# Side-chain substitutions in a minibinder against a GIY-YIG domain protein

The target is a GIY-YIG domain-containing protein from Vibrio mangrovi.

Target sequence: MEMNKFDFMVNGAEISSPSPAIYCLVSMNPRCIYIGQTNSKLGVLGRFSQHLSETSSNTFKQRIRTLFNYDEYTYDSIHGTYFSLPNRECFTSSASDYREAIEGLVQSELISIAAQKKFIVVSRVSKNRLCEQSEIKTLSQAVVEKFGKFLRCF

Starting minibinder sequence: MSLEELISLYEKGEYDKLLKNAYRVYMEADDDEAWDILVEVQAAVLEGDKKAAVEALERLVKYAEEKSQ

Predicted structure:
Amino acid sequence: MEMNKFDFMVNGAEISSPSPAIYCLVSMNPRCIYIGQTNSKLGVLGRFSQHLSETSSNTFKQRIRTLFNYDEYTYDSIHGTYFSLPNRECFTSSASDYREAIEGLVQSELISIAAQKKFIVVSRVSKNRLCEQSEIKTLSQAVVEKFGKFLRCF
Amino acid sequence: MSLEELISLYEKGEYDKLLKNAYRVYMEADDDEAWDILVEVQAAVLEGDKKAAVEALERLVKYAEEKSQ
């Protein structure tokens, strides 16, 4: 039996630190992206691990299985990036509504950018009224710029 | 699937079924128009814009009917 071999690199300790963030996971086959938010104490790296696992919190895999009719999703190339949000109570709150507002705007704004690279956005969160606040719009634009630049590499 | 059925799915919040239908049409046709329709359906679902959703679904049905003939 041939065993899988892989290496990985982690740049910067903050990816595993507790902080509010918006993140982006990219699957190359099928070509899709997942936008999410987190304030996990295991950081973005912990959330990525949950998504790639076979636990009930693996929403990324669940979305792929649903939309692409996979009985079992076996990824061959997954990429990830993230954007740390300001470490303020509205962004660290367990209510998550501020992070979700940014998440929703980012999902909407990335559709056309992702489509240029034939990626489908598979994450889904409803917009909320906080999307109207200027700070939320400004942060969302910064996230879209970073993730758009990231997506152009594929 | 008929336009009425697709609009009913949208009104019930069955967005995954809508996207799956649009994606299947794209997979079979594999052309730029089918892709553009899929993107329009996805955008309308994420924006919660019913007018845009109806327009995208109308386009989807018309396109799929043309391809099946």

Nothing here is measured by experiment: all structures and effects on binding are computational predictions.

## The contact faces of helices 2 and 3

Design 1 makes three substitutions in the starting binder, which serves as the baseline: Y to N at position 15, D to N at position 16 and Q to H at position 42. On helix 2, Y15 rests against target R124, while D16 forms salt bridges with target R63 and R124 and touches T66. On helix 3, Q42 contacts target I111 and V121 and hydrogen bonds to the V121 backbone. The design is inferior by the score. No reliable pose emerges, though the lost charge at position 16 is one plausible cause.

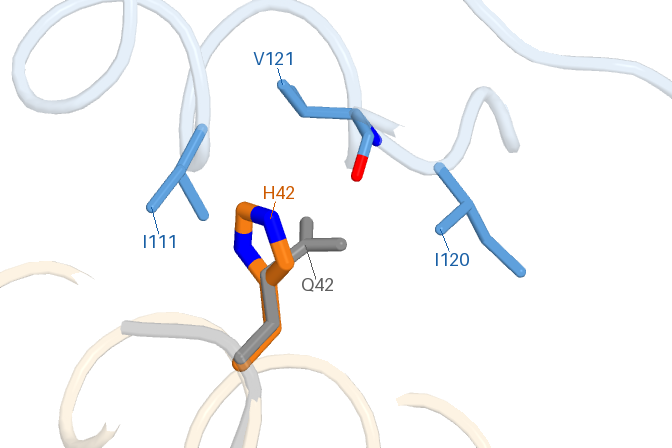
Q to H at position 42 is overlaid on the earlier pose, with the old side chain gray, the new one orange and target I111, I120 and V121 blue. These views use one predicted model apiece and draw its polar contacts as dashes; a bond that most other predictions lack is treated as absent in the text.

Design 2 changes D to E at position 16, L to I at position 19 and K to R at position 20, all on helix 2. D16 pairs with the two target arginines, L19 grazes target L67, and K20 lies against target N69. Predicted binding is essentially unchanged, and the baseline stays. The binder sits differently, however: E16 meets target S112 and Q116, I19 meets target I111 and A115, and R20 hydrogen bonds to target S112. Even conservative substitutions can move a modelled helix to another patch.

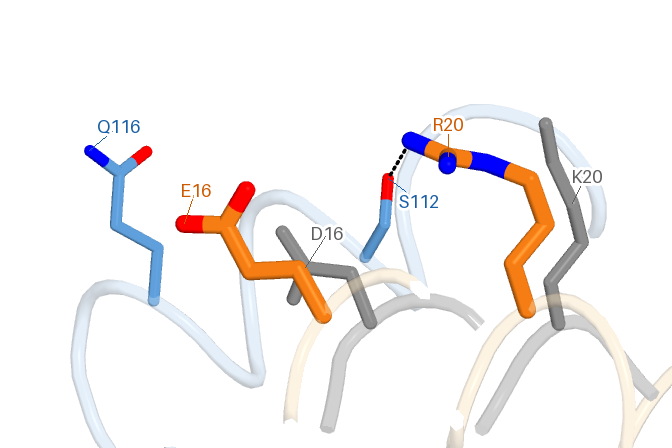
D to E at position 16 and K to R at position 20 appear near target S112 and Q116, with the old binder overlaid on the new pose.

Design 3 combines L to K at position 19, A to S at position 43 and E to V at position 47. L19 lies near target L67, A43 touches target I111, and E47 makes a hydrogen bond to target S108 and a salt bridge to K127. The combination is expected to reduce affinity, and its placement is uncertain. It may suffer from putting polar groups beside hydrophobic residues while removing the glutamate's polar contacts.

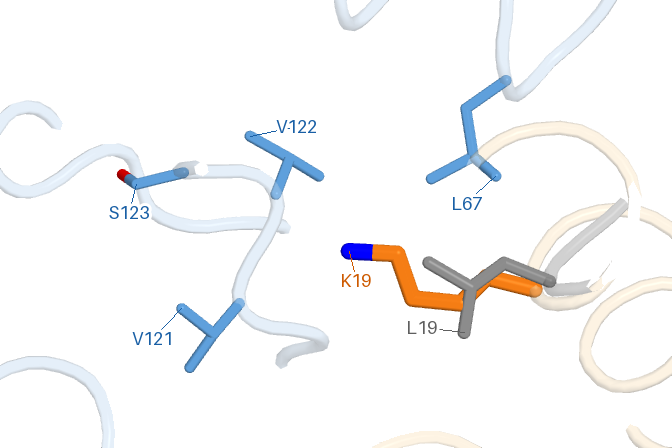
L to K at position 19 is shown with target L67, V121, V122 and S123.

Design 4 changes only Q to W at position 42, where glutamine touches target I111 and V121. It is about level with the baseline by the score and is not kept. W42 preserves the hydrogen bond to the target V121 backbone but now leans on L67 and I120, apparently trading one set of contacts for another of similar value.

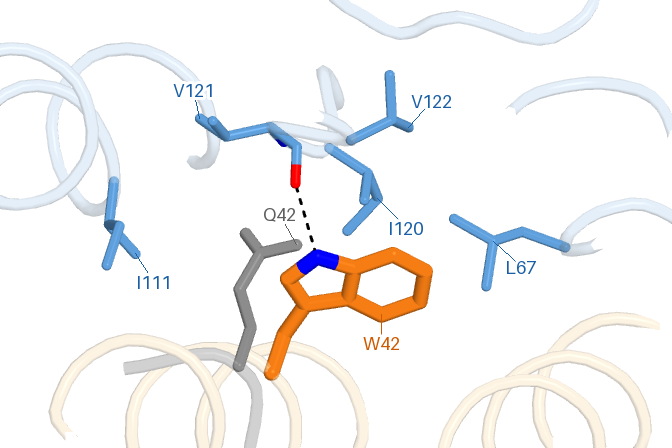
Q to W at position 42 is shown among target L67, I111, I120 and V121.

Design 5 changes W to R at position 35 and E to K at position 47, both on helix 3. W35 covers target A115, K118 and I120, and E47 engages target S108 and K127. The pair is predicted to weaken binding. There is no dependable pose, but both new positive charges could be repelled by the nearby target lysines.

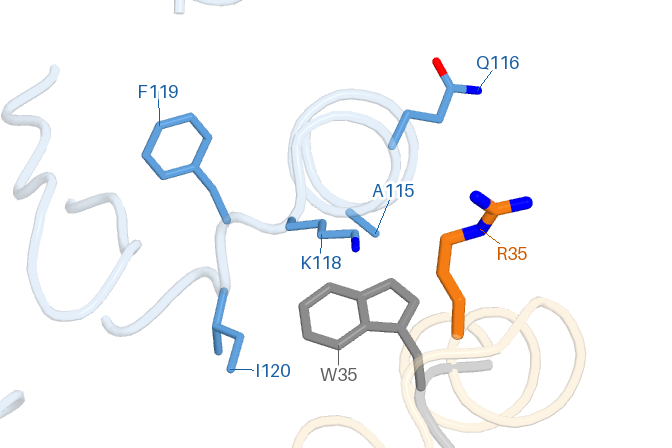
W to R at position 35 is shown beside target A115, K118 and I120.

## Around target L67

Design 6 introduces L to F at position 19, Q to W at position 42 and K to R at position 50. L19 only brushes target L67, Q42 contacts target I111 and V121, and K50 on helix 4 has no lasting target contact. This design is far superior by the score and becomes the baseline.

F19 now packs against target L67, F68 and I120, W42 holds the hydrogen bond to the target V121 backbone, and R50 remains unengaged. Binder K20 and W35 gain hydrogen bonds to the backbones of target T66 and A115, respectively, while binder Y23 leaves target I120. Since W42 alone made little difference, the likely explanation is that the phenyl ring fills a hydrophobic patch that leucine scarcely reached, perhaps in cooperation with W42. F19 is not tested alone, however.

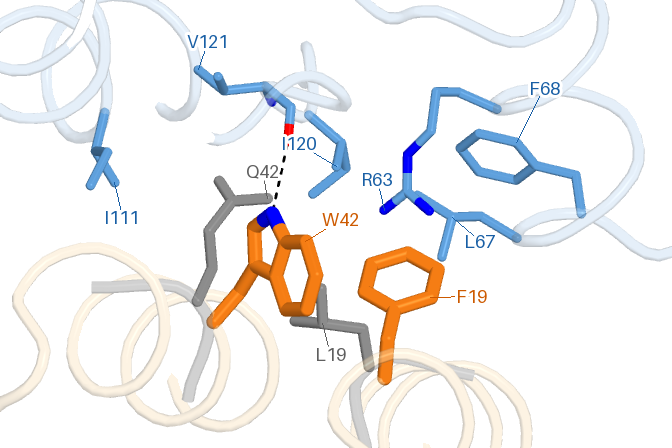
Q to W at position 42 and L to F at position 19 are shown with target L67, F68, I120 and V121.

Design 7 substitutes K to R at position 20, where lysine hydrogen bonds to target N69 and the T66 backbone. The change is expected to enhance affinity and is carried forward. R20 keeps the backbone bond and lies against target L67 and N69. Its broad, flat guanidinium group probably helps by offering packing surface as well as hydrogen bond donors.

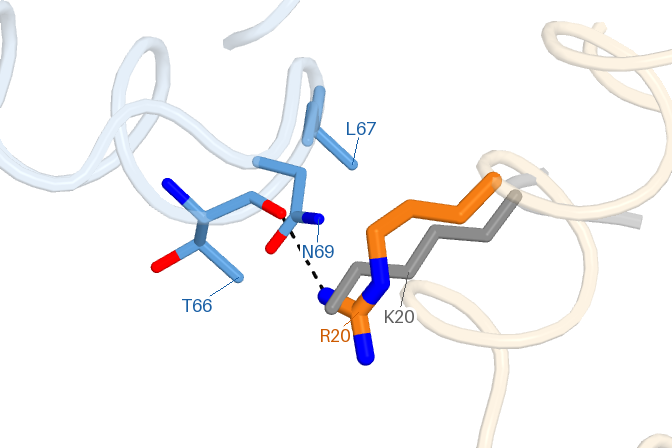
K to R at position 20 is shown beside target T66, L67 and N69.

Design 8 changes W to F at position 42. The tryptophan touches target L67 and hydrogen bonds to the V121 backbone. The substitution is predicted to weaken binding greatly, and the binder cannot be placed with confidence. Glutamine and tryptophan both have a side-chain NH to donate, whereas phenylalanine has none, which suggests that an aromatic ring alone is insufficient here.

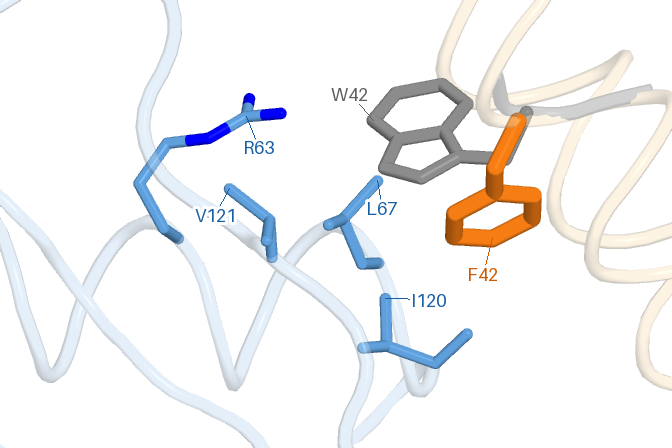
W to F at position 42 is overlaid on the earlier pose near target L67, I120 and V121.

## The loop leading into helix 3

Design 9 changes D to G at position 30, in the loop, and E to I at position 33, early in helix 3. Neither original residue has a persistent target contact. The design is expected to enhance affinity greatly, and both substitutions enter the baseline.

The new residues do not engage the target either, but contacts shift elsewhere. Binder Y23 gains a hydrogen bond to target Y70, and binder W35 leaves target A115 and gains R31 and F68. Binder D32 loses a salt bridge to target K118. Direct contacts do not explain the gain. Glycine's backbone freedom or the removal of two negative charges may let helix 3 settle differently.

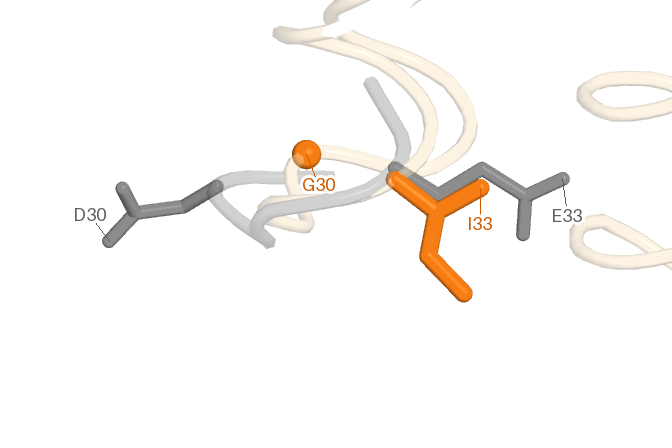
D to G at position 30 and E to I at position 33 are shown with the old binder overlaid on the new pose and no target residue close enough to draw.

## Along target T66 to Y70 and I111 to V125

Design 10 pairs R to L at position 20 with E to R at position 47. R20 bonds to the target T66 backbone and touches T66, L67 and N69, while E47 now rests on target I111. The design is far inferior by the score and has no trustworthy pose. Leucine cannot supply arginine's hydrogen bond, although the charge reversal at position 47 may also contribute.

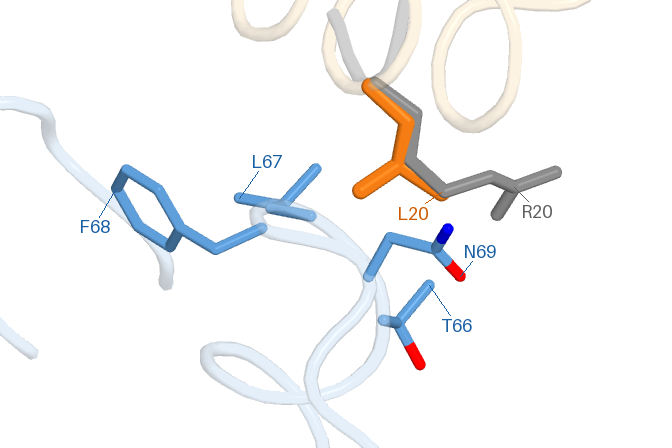
R to L at position 20 is overlaid on the earlier pose beside target T66, L67 and N69.

Design 11 changes V to W at position 39, where valine sits against target A115, K118 and I120. This is expected to reduce affinity sharply. W39 reaches target I111, A115 and I120 and bonds to the F119 backbone, and binder W35 picks up target K118. However, binder R20, Y23 and W35 lose their respective contacts with target L67, Y70 and R31. The bulky ring seems to gain local contacts by disturbing the wider fit.

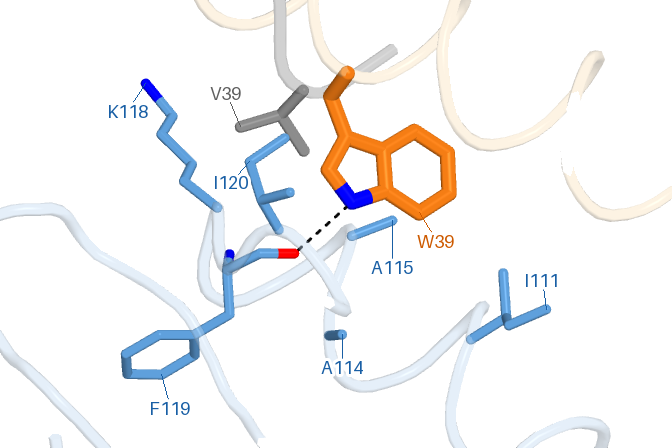
V to W at position 39 is shown among target I111, A115, F119 and I120.

Design 12 makes D to N at position 16 and L to I at position 38. D16 forms a salt bridge with target R63 and touches T66 and L67, while L38 just reaches target I120. Binding is predicted to weaken greatly. N16 retains only target T66, and I38 has no stable contact. Asparagine is about the size of aspartate but neutral, so the missing salt bridge is a likely cause, though isoleucine could also disturb helix 3.

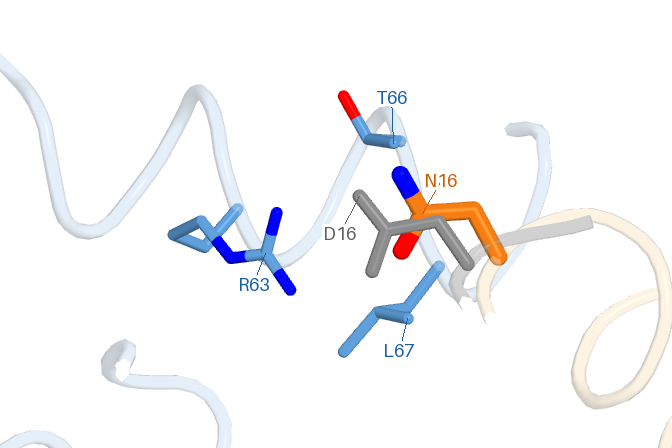
D to N at position 16 is shown with target R63, T66 and L67.

Design 13 changes F to Y at position 19 and L to R at position 46. F19 contacts target L67, F68 and I120, and L46 contacts target I111, V121 and V125. By the score the result is far inferior, and its pose is unresolved. Both substitutions bring polar groups into hydrophobic patches, where shedding water is probably costly.

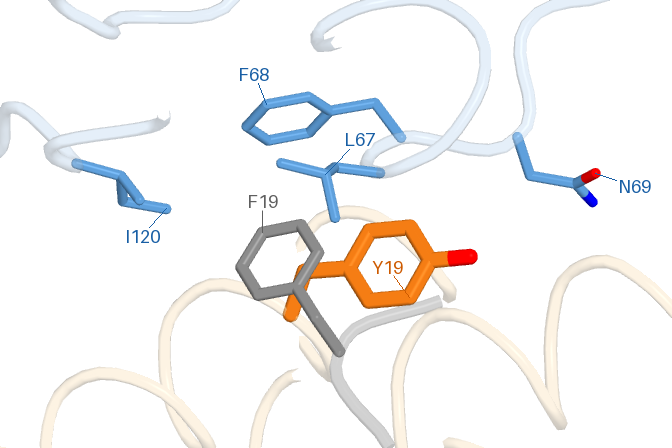
F to Y at position 19 is shown beside target L67, F68 and I120.

Design 14 restores two starting residues, with R to K at position 20 and W to Q at position 42. R20 and W42 both touch target L67, and they bond to the backbones of target T66 and V121, respectively. The reversal is expected to reduce affinity substantially, with no clear binding position. The restored residues made those same hydrogen bonds earlier, so the packing of the larger side chains may be what is missing.

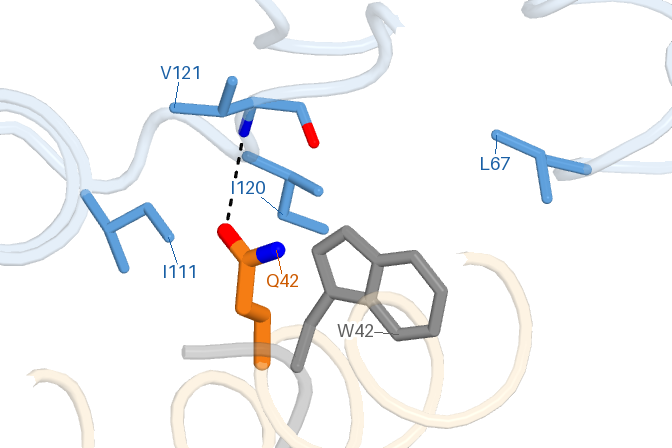
W to Q at position 42 is shown with target L67, I111, I120 and V121.

Design 15 changes only D to A at position 16, the residue that pairs with target R63 and touches T66 and L67. It is predicted to weaken binding greatly. No reliable pose is available, but this single substitution isolates the position and supports the inference that its carboxylate matters.

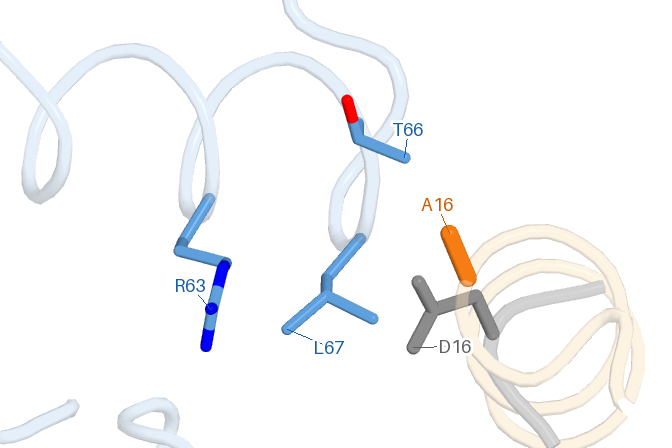
D to A at position 16 is shown near target R63, T66 and L67.

Design 16 combines F to L at position 19, Y to F at position 23 and D to E at position 36. F19 lies on target L67, F68 and I120, Y23 touches target F68 and bonds to Y70, and D36 forms a salt bridge with target K118. The design is far inferior by the score, and its placement is doubtful. Reduced hydrophobic bulk, the missing hydroxyl and a longer acidic side chain could each play a part.

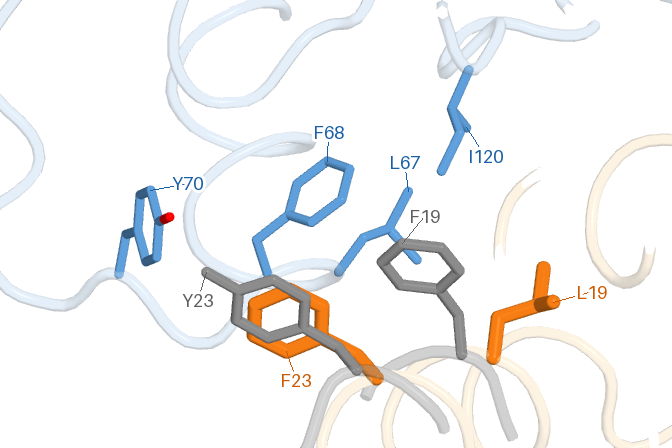
Y to F at position 23 and F to L at position 19 are shown with target L67, F68, Y70 and I120.

## Helix 3 and its neighbours

Design 17 changes L to H at position 38 and L to V at position 46. L38 skims target I120, while L46 covers target I111, V121 and V125. The pair is expected to reduce affinity by a wide margin. H38 still hardly meets the target, and V46 touches target S108, I111 and V125 but misses V121.

Elsewhere, binder F19, Y23 and W35 lose target F68, Y70 and R31, respectively, while binder Y23, D32 and W35 gain target I120, K118 and A115. The shorter valine or the more polar histidine may shift how the helices sit.

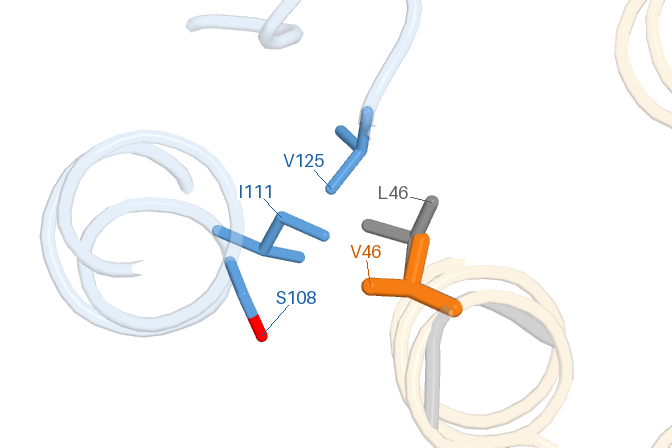
L to V at position 46 appears near target S108, I111 and V125, with the old binder overlaid on the new pose.

Design 18 introduces D to Y at position 36, V to Y at position 39 and A to M at position 43. D36 pairs with target K118, V39 contacts target A115, K118 and I120, and A43 lightly touches target I111 and A115. Together they are predicted to weaken binding severely, leaving no convincing pose. Three larger side chains probably crowd this face, and tyrosine cannot maintain the salt bridge.

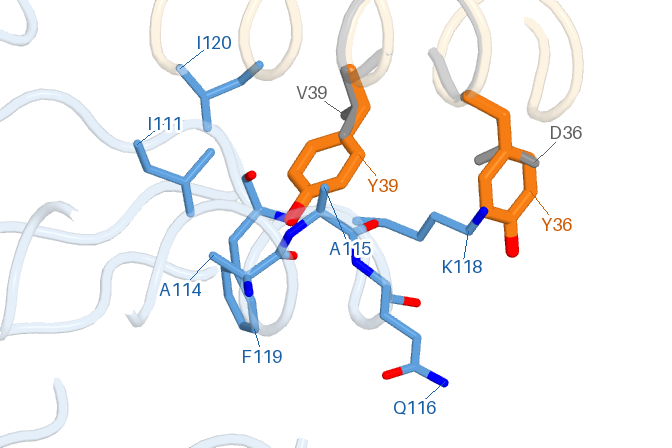
V to Y at position 39 and D to Y at position 36 are overlaid on the earlier pose near target I111, A115, K118 and I120.

Design 19 changes Y to I at position 23, D to E at position 36 and L to I at position 46. Y23 engages target F68 and Y70, D36 pairs with target K118, and L46 rests on target I111, V121 and V125. The design is far inferior by the score. Its contacts cannot be assigned reliably, but losing tyrosine's ring and hydroxyl may matter, as may the altered shapes at the other two positions.

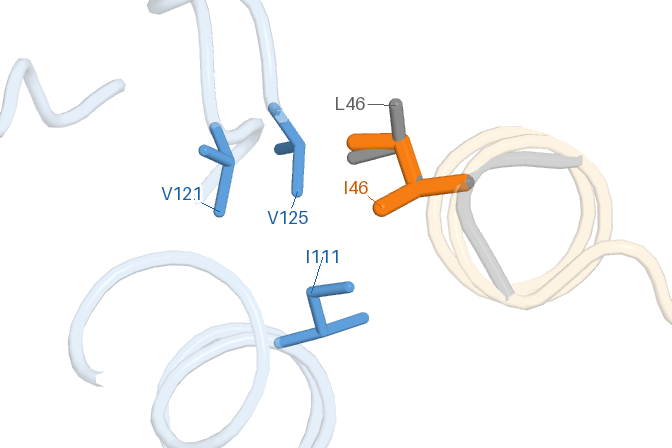
L to I at position 46 is overlaid on the earlier pose beside target I111, V121 and V125.

## The whole interface

The best overall is design 9, which is far superior to the start by the score and has a confidently predicted interface. It carries L to F at position 19, K to R at position 20, D to G at position 30, E to I at position 33, Q to W at position 42 and K to R at position 50.

Final sequence: MSLEELISLYEKGEYDKLFRNAYRVYMEAGDDIAWDILVEVWAAVLEGDRKAAVEALERLVKYAEEKSQ

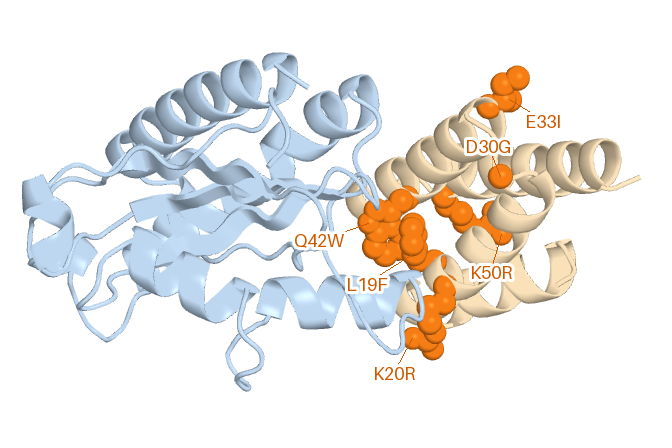
The final complex shows the target in pale blue and the binder in pale orange, with side chains that differ from the start as orange spheres.

The predictions favor a binder that covers the target's hydrophobic L67, F68 and I120 with aromatic residues at positions 19, 35 and 42. Tryptophan suits position 42, probably because it both packs and hydrogen bonds to the target V121 backbone. A compact valine at position 39 fits against target A115, and leucine at position 46 spans target I111, V121 and V125.

Around that centre, the favored polar pairs are binder D16 with target R63, binder R20 with the target T66 backbone, binder Y23 with target Y70, and binder D36 with target K118. Binder G30 and I33 are favored together despite making no lasting contact.

Single substitutions argue against alanine at position 16, tryptophan at position 39 and phenylalanine at position 42. With less certainty, combined substitutions argue against polar or smaller residues at positions 19 and 46, positive charges at positions 35 and 47, and replacing the tyrosine at position 23 or the aspartate at position 36.